Case study: a nanobody against a bacterial DUF5615 domain-containing protein

The target is a DUF5615 domain-containing protein from bacteria, possibly one domain of a longer chain.

Target sequence: MKLLFDENLSPKLVAALADVFPDSAHVDRAGLGSANDGTVWEYAREHGFTLVSKDSDFHEKSFLHGYPPKVIWIKRGNCTNKQIEMILRNKAEHIQAMINDPDAAFLILL

Starting nanobody, the first reference: QVQLVESGGGSVQAGGSLRLSCAASGRTFDIHFTAWFRQAPGKERENVAVIAMFGGFTYYAESVKGRFTISRDNAKNTVYLQMNSLKPEDTAVYYCAASNSPTFKLKSTDQYDYWGQGTQVTVSS

The two are predicted to dock like this:
Amino acid sequence: MKLLFDENLSPKLVAALADVFPDSAHVDRAGLGSANDGTVWEYAREHGFTLVSKDSDFHEKSFLHGYPPKVIWIKRGNCTNKQIEMILRNKAEHIQAMINDPDAAFLILL
Amino acid sequence: QVQLVESGGGSVQAGGSLRLSCAASGRTFDIHFTAWFRQAPGKERENVAVIAMFGGFTYYAESVKGRFTISRDNAKNTVYLQMNSLKPEDTAVYYCAASNSPTFKLKSTDQYDYWGQGTQVTVSS
Repeated sequence: MKLLFDENLSPKLVAALADVFPDSAHVDRAGLGSANDGTVWEYAREHGFTLVSKDSDFHEKSFLHGYPPKVIWIKRGNCTNKQIEMILRNKAEHIQAMINDPDAAFLILL
Repeated sequence: QVQLVESGGGSVQAGGSLRLSCAASGRTFDIHFTAWFRQAPGKERENVAVIAMFGGFTYYAESVKGRFTISRDNAKNTVYLQMNSLKPEDTAVYYCAASNSPTFKLKSTDQYDYWGQGTQVTVSS
């Protein structure tokens, strides 16, 4: 499974999590650093990414346009890049289960 | 665990308003989503609205969008459904439901671990 990290997350997460989430990307590296949420959404859908964001706007798109892409919503306030890395690493099995569930739309990480 | 109690149901003429309350007790800290469902006689239970208890997410069925508003008061462990411009087709038993899962599943009653007993809403023409 591969993750697409939104602009509000560090691009260093790609390398830091490559052992668990190989082939992941960040919107800046994909040429989407200034792209609106709709463009990021479609890119994730077309390229088979699971979208990771702190932003609530992607959940609304899940209801309007369906899935994929599935969304991981990081709802933790005061997160360092290391804390985000650890959350994603520790929840990798839950993330895989959510991706494999045809009825699941998004997963919230607190 | 968690107990849910609905209140605020009753009879109202078409065009009127009602506010339903869903009071939660027990281990309410673990609730991630609260929803309203309704079931008319002879029909399947359908989702009406959903709210994330930590904020930033609401959902409404198309049939109620613009007329119903879901809200929460976390200090009172209560979720509300404000129902305006009521129509006879809104007549149903309304159920409050809650989920302690961090994963949200579209259109699934299996999402919800806890259910109230329901409150009747009757809208007369």

Every structure, contact and outcome described here is computed, since the binding calls rest on interface scores from predicted structures and not on measurement. Residues are numbered sequentially along each chain shown.

The first trial makes two replacements in CDR2 of the binder, F54->I and G56->L. In the reference, F54 lies against W73, K75 and I108 of the target, while G56 makes only slight contact with the target's S56 and W73. Together the replacements appear to impair predicted binding to the target, and the reference is unchanged. The model does not settle on a reliable placement for either new side chain, so the contacts do not explain the loss, and it cannot be divided between the two positions.

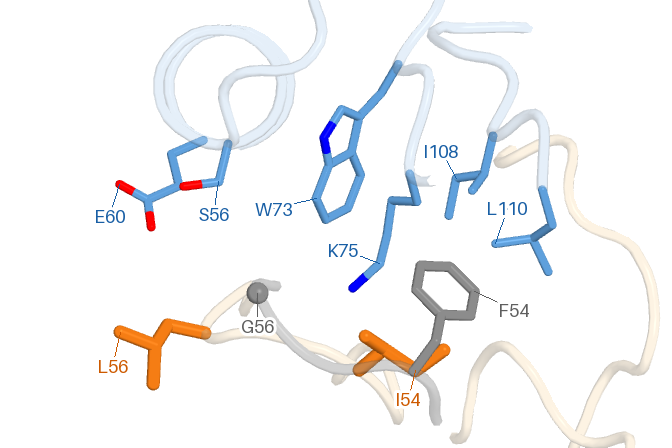
F54->I and G56->L, with the old side chains in gray, the new ones in orange and target residues, including W73, K75 and I108, in blue. Dashes in these pictures mark polar contacts in a single prediction; some don't hold up in repeat predictions, and the text doesn't count them.

The second trial returns to G56 alone, with the replacement G56->R. The glycine has no side chain and only grazes the target's S56 and W73. Relative to the reference, G56->R makes the binder a poorer predicted binder of the target, and it is not carried forward. The long, positively charged side chain has no dependable position in the model. Nothing shows it finding a partner in this setting, and the cause stays open.

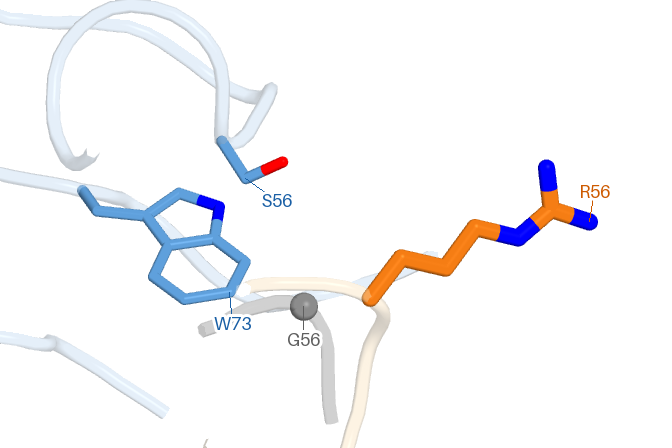
G56->R beside S56 and W73 of the target.

The third trial pairs F33->L in CDR1 with F104->D in CDR3. F33 packs against the target's F106 and I108. F104 covers F63 and F106, and its backbone pairs with the backbones of A105 and F106. Once both replacements are introduced, the binder becomes a much weaker one by prediction, and the reference stands. The new interface is not modelled with confidence. A likely contributor is the aspartate, which would bring a negative charge to a greasy patch, though the effect of F33->L is not separated from it.

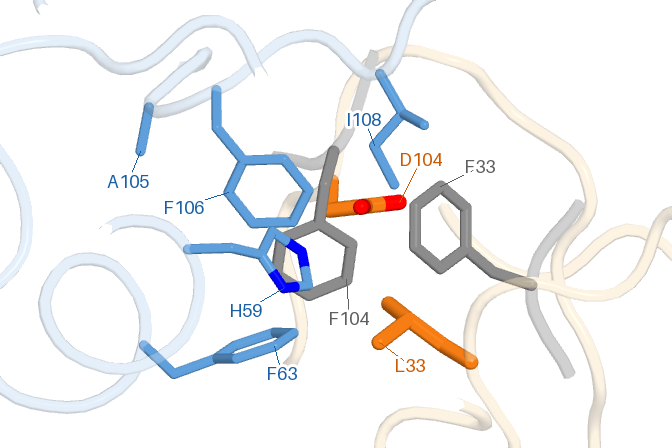
F33->L and F104->D, with the target's F63, A105, F106 and I108 among the residues drawn.

In the fourth trial the replacements are G55->P in CDR2 and K105->P in CDR3. G55 touches the target's W73 and K75 only lightly. K105 does more: it forms a salt bridge with D101 and rests on D103 and A104. The pair appears to impair predicted binding to the target, so the reference is kept. Neither proline is placed reliably. Proline carries no charge to answer D101, which may account for part of the loss, but G55->P could also contribute.

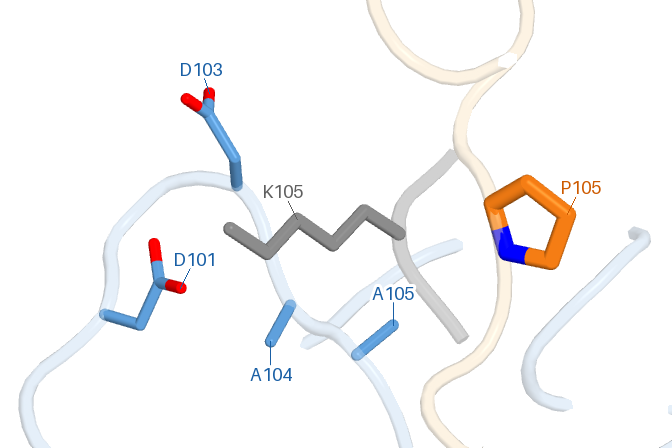
K105->P near D101, D103, A104 and A105 of the target.

The fifth trial combines Y59->T in CDR2 with P102->I in CDR3. Y59 packs on the target's F63. P102 lies against L107 and forms a backbone-to-backbone hydrogen bond with I108. Relative to the reference, this double replacement makes the binder a poorer predicted binder of the target, and it is set aside. The modelled positions of the new residues are uncertain. Threonine is smaller than tyrosine and has no ring to lay against F63, which may matter, but the share owed to P102->I is unknown.

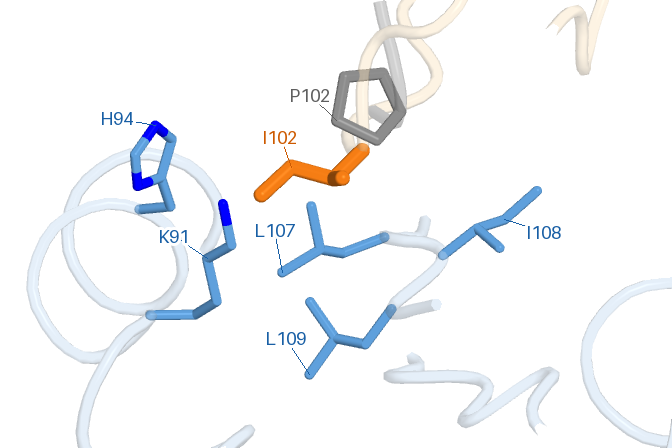
P102->I near the target's L107, I108 and L109.

The sixth trial makes the replacements G55->N and T103->N. G55 again has only its light touch on the target's W73 and K75, and T103, in CDR3, packs on A104. Once the two asparagines are introduced, the binder becomes a weaker one in the computed ranking, and the reference does not change. No trustworthy contacts emerge for either. The polar amide at position 103 may have little to gain against the small, nonpolar A104, but the trial does not isolate that replacement.

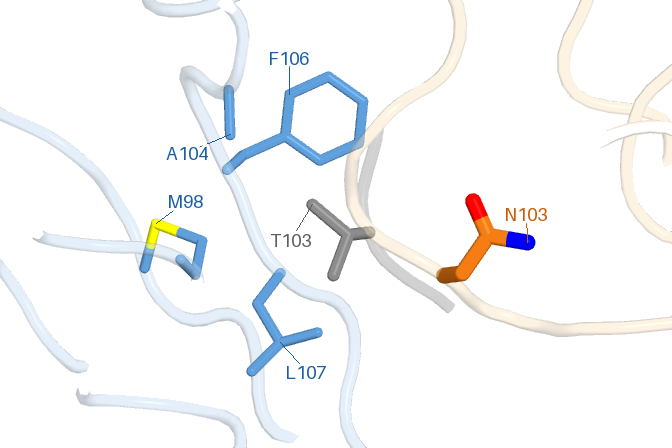
T103->N near M98, A104, F106 and L107 of the target.

The seventh trial changes two neighbors in CDR3, P102->Y and T103->G. In the reference P102 packs on the target's L107 and pairs through its backbone with I108, while T103 packs on A104. The combination appears to impair predicted binding severely, and it is dropped. The model gives no firm arrangement for the altered loop. Glycine has no side chain with which to cover A104, a plausible part of the loss, though the tyrosine beside it may be just as much to blame.

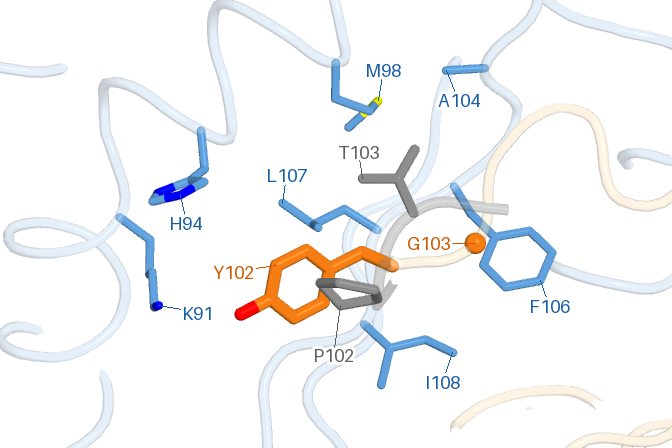
P102->Y and T103->G laid onto the earlier design's pose, near A104, L107 and I108 of the target.

The eighth trial is a single replacement in CDR3, L106->Y. The leucine packs on the target's F63. Relative to the reference, L106->Y makes the binder a poorer predicted binder of the target, and the leucine is retained. The tyrosine's position is not well determined. It is bulkier than leucine and carries a polar hydroxyl, so it may not fit the place that the leucine fills, but the contacts cannot confirm this.

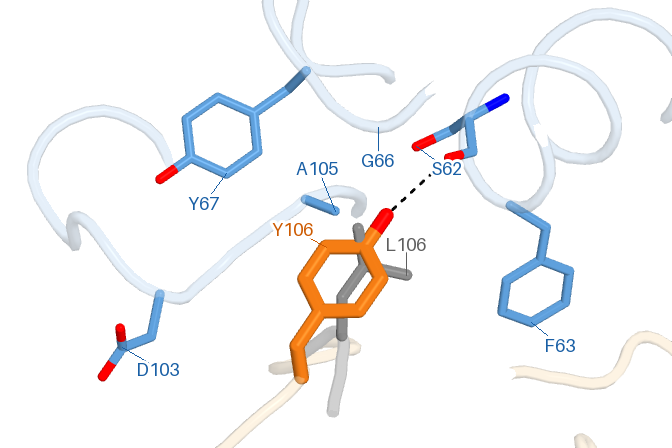
L106->Y near F63, Y67 and D103 of the target.

The ninth trial replaces two adjacent CDR3 residues, F104->K and K105->L. F104 packs on the target's F63 and F106 and has backbone hydrogen bonds with A105 and F106. K105 holds its salt bridge with D101 and packs on D103 and A104. Once this pair is introduced, the binder becomes a far weaker one by prediction, and the reference remains in place. The new side chains cannot be located with confidence. The pair puts a charge where the target is greasy and removes one where it is acidic, a mismatch that probably contributes.

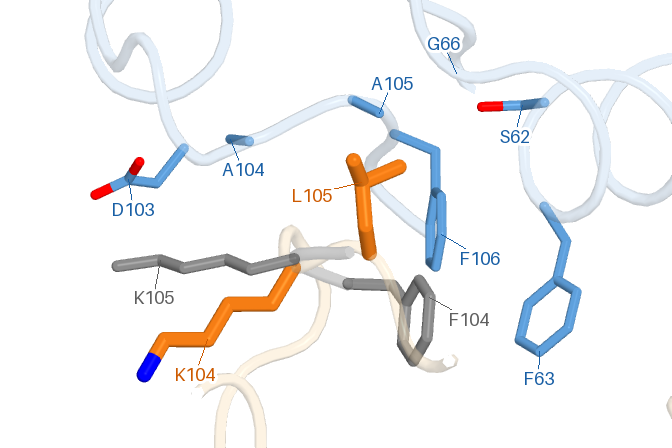
F104->K and K105->L near F63, D103, A104 and F106 of the target.

The tenth trial joins F57->W in CDR2 to F104->L in CDR3. F57 packs on the target's H59, F63, W73 and F106; F104 makes the contacts just described. The two replacements together appear to improve predicted binding to the target, and this design becomes the reference. W57 now packs on W41, G66, A105 and F106, and its side chain hydrogen-bonds to the backbone of G66. L104 keeps the backbone pairing with A105 and F106 and still packs on F106. The whole pose shifts, and Y59 loses its contact with F63. The larger aromatic surface of tryptophan may help, but the gain belongs to the pair.

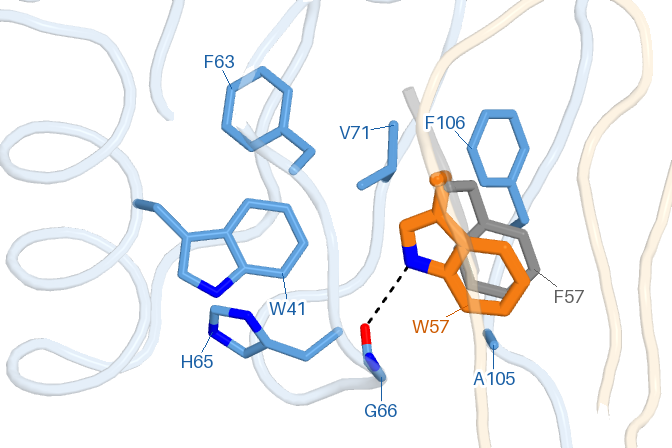
F57->W, with the old binder laid onto the new pose, near W41, G66, A105 and F106 of the target.

The eleventh trial makes the replacements F33->I and L104->R. F33 packs on the target's F106 and I108, and L104 on F106, with its backbone paired to A105 and F106. Relative to the reference, the pair makes the binder a much poorer predicted binder of the target, so neither is kept. The modelled interface is no longer dependable. Arginine would bring a positive charge to the nonpolar surroundings of F106, a probable handicap, though F33->I may also do harm.

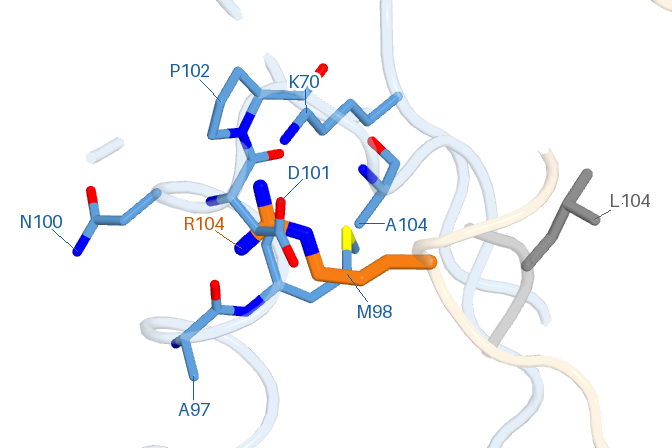
L104->R laid onto the earlier design's pose, near M98, D101 and A104 of the target.

The twelfth trial tests position 57 alone, with W57->V. The tryptophan packs on the target's W41, G66, A105 and F106 and hydrogen-bonds to the backbone of G66. Once W57->V is introduced, the binder becomes a weaker one by prediction, and W57 stays. The valine packs only on H59 and F106. New contacts to D103 from K105, and from the backbones of L106 and K107, do not make up the difference. Valine is small and has neither an aromatic ring nor a hydrogen-bonding side chain, which likely explains the loss.

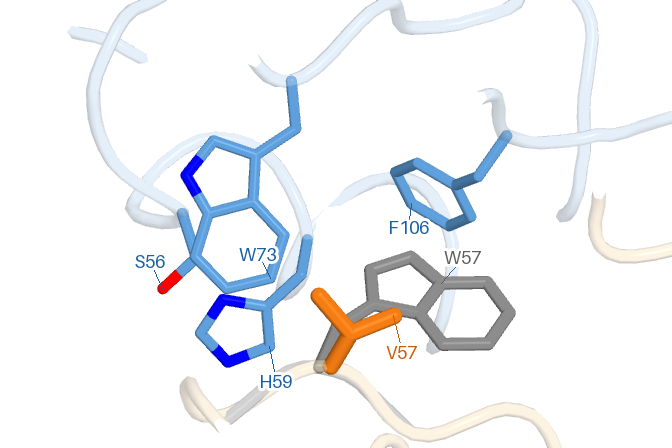
W57->V, with the old binder laid onto the new pose, near H59, W73 and F106 of the target.

In the thirteenth trial the replacements are G55->D and K105->S. G55 now lightly touches the target's F58 and H59, while K105 keeps its salt bridge with D101 and packs on A104. The pair appears to impair predicted binding by a wide margin, and the reference is unchanged. Neither new residue has a settled place in the model. Serine has no charge to offer D101, a likely part of the penalty, but the aspartate's share is not known.

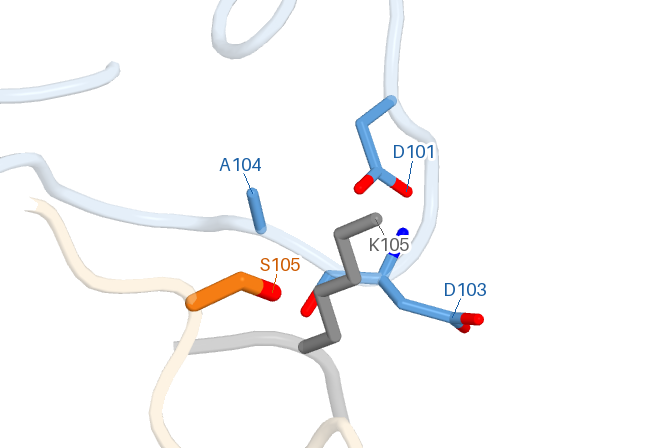
K105->S near D101, D103 and A104 of the target.

The fourteenth trial is H32->N in CDR1. The histidine packs on the target's I108. Relative to the reference, H32->N makes the binder a better predicted binder of the target, and N32 is carried forward. The asparagine also packs on I108, and elsewhere K105 regains contact with D103. These differences are small, and they do not clearly explain the improvement.

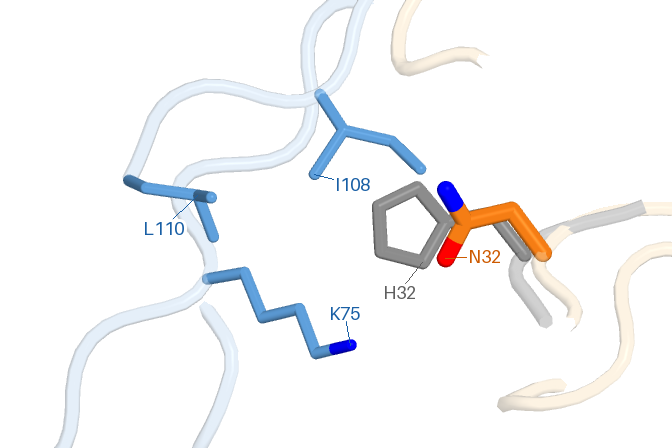
H32->N near K75, I108 and L110 of the target.

The fifteenth trial is T58->I in CDR2. The threonine packs on the target's H65 and hydrogen-bonds to it, and its backbone pairs with that of G66. Once T58->I is introduced, the binder becomes a tighter one by prediction, and I58 joins the reference. The backbone pairing with G66 survives, but both contacts with H65 disappear. The listed contacts therefore do not account for the gain.

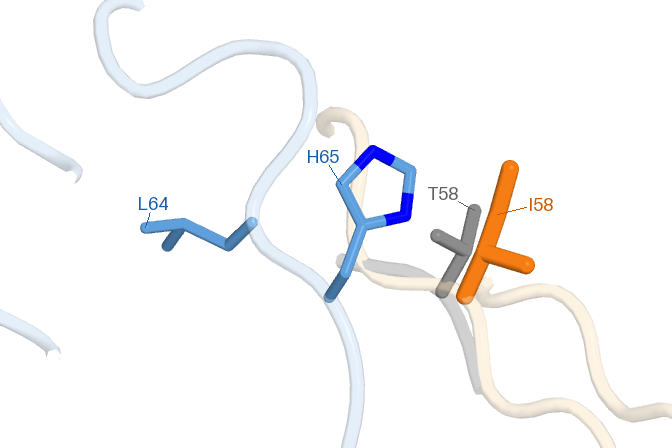
T58->I near L64 and H65 of the target.

The sixteenth trial is F54->Y, also in CDR2. In the current reference F54 packs on the target's F58, W73, F106 and I108. The replacement appears to impair predicted binding to the target, and F54 is kept. Y54 packs on W73 and K75 but no longer on F58, F106 or I108. The added hydroxyl is polar, which may suit those greasy neighbors poorly.

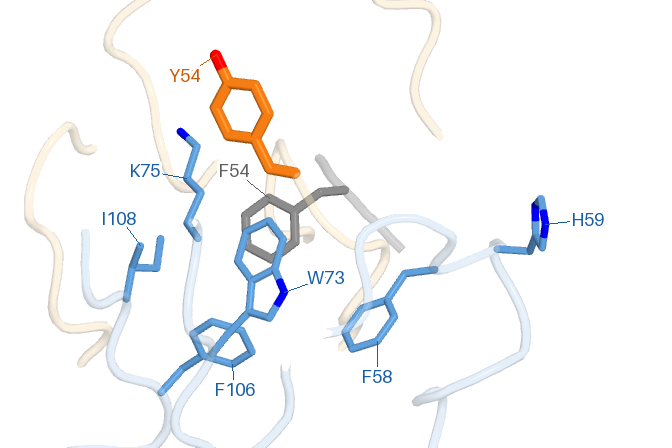
F54->Y near F58, W73, K75, F106 and I108 of the target.

The seventeenth trial replaces P102->L and T103->I together in CDR3. P102 packs on the target's I108 and pairs with its backbone; T103 makes only slight contact with A104, F106 and L107. Relative to the reference, the pair makes the binder a better predicted binder of the target, and both are carried forward. L102 keeps the pairing with I108 and packs on both I108 and L110, while I103 packs on M98, A104 and L107. More nonpolar surface against a nonpolar strand is the likely reason, with credit shared.

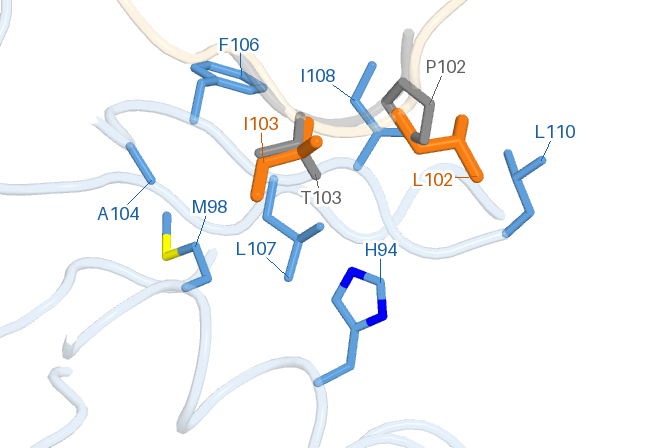
P102->L and T103->I near M98, A104, L107, I108 and L110 of the target.

The eighteenth trial makes the replacements F54->E and G56->R in CDR2. F54 packs on the target's W73 and K75, and G56 brushes F58, H59 and F63. Once both are introduced, the binder becomes a tighter one by prediction, and the pair enters the reference. E54 makes no lasting contact. R56 forms salt bridges with D55 and E60, packs on E60 and S62, and hydrogen-bonds through its side chain to the backbone of K61; its own backbone pairs with F63. M53 now packs on F63, W73 and F106. Opposite charges probably favor R56, but the role of E54 is not isolated.

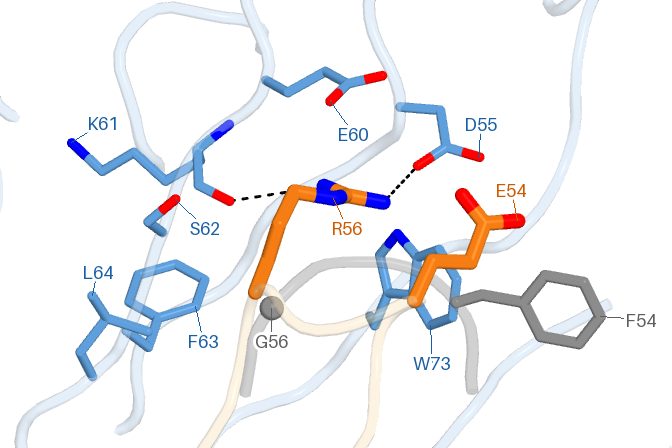
F54->E and G56->R near D55, E60, K61, S62 and W73 of the target.

That last reference is the overall best, and it ranks far above the starting nanobody in the predictions.

Final nanobody: QVQLVESGGGSVQAGGSLRLSCAASGRTFDINFTAWFRQAPGKERENVAVIAMEGRWIYYAESVKGRFTISRDNAKNTVYLQMNSLKPEDTAVYYCAASNSLILKLKSTDQYDYWGQGTQVTVSS

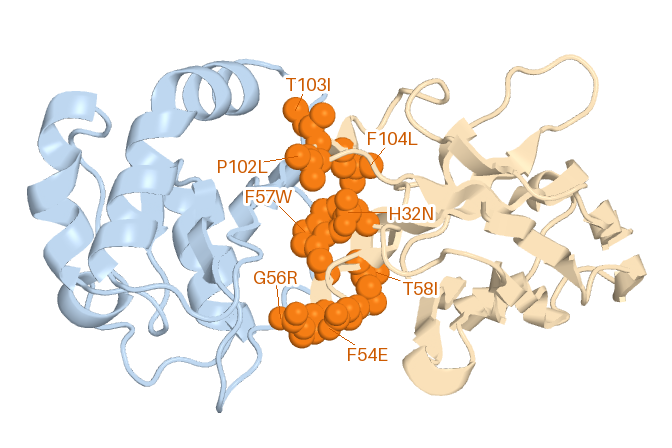
The whole final complex, with the target in pale blue, the binder in pale orange and the side chains that differ from the start as orange spheres.

What this target wants from a binder, as far as the predictions go, is a greasy center with charges at its edges. In CDR3, positions 102 to 104 run along the target strand from A105 to I108. The predictions favor leucine at 102, isoleucine at 103 and leucine at 104, although the first two were gained together and the third came with W57. Charged residues at 104 accompany large losses every time, always alongside a second replacement. Position 105 favors lysine, which meets D101; proline, leucine and serine all coincide with losses, again in pairs. Leucine suits position 106 better than tyrosine does.

In CDR2, position 57 calls for a broad aromatic side chain, and tryptophan clearly outranks valine there. Isoleucine is favored over threonine at 58. Arginine at 56 can reach the acidic D55 and E60, but it is favorable only in the later design and together with E54; alone in the starting design it was not. In CDR1, F33 is best left in place, with the caution that its replacements were never tested alone, and asparagine is favored over histidine at 32.

The predictions therefore advise against placing charge over F63 and F106, giving up the lysine that faces D101, or shrinking the aromatic residue at 57. They also suggest that a replacement which fails in one setting may deserve another trial once its surroundings have changed.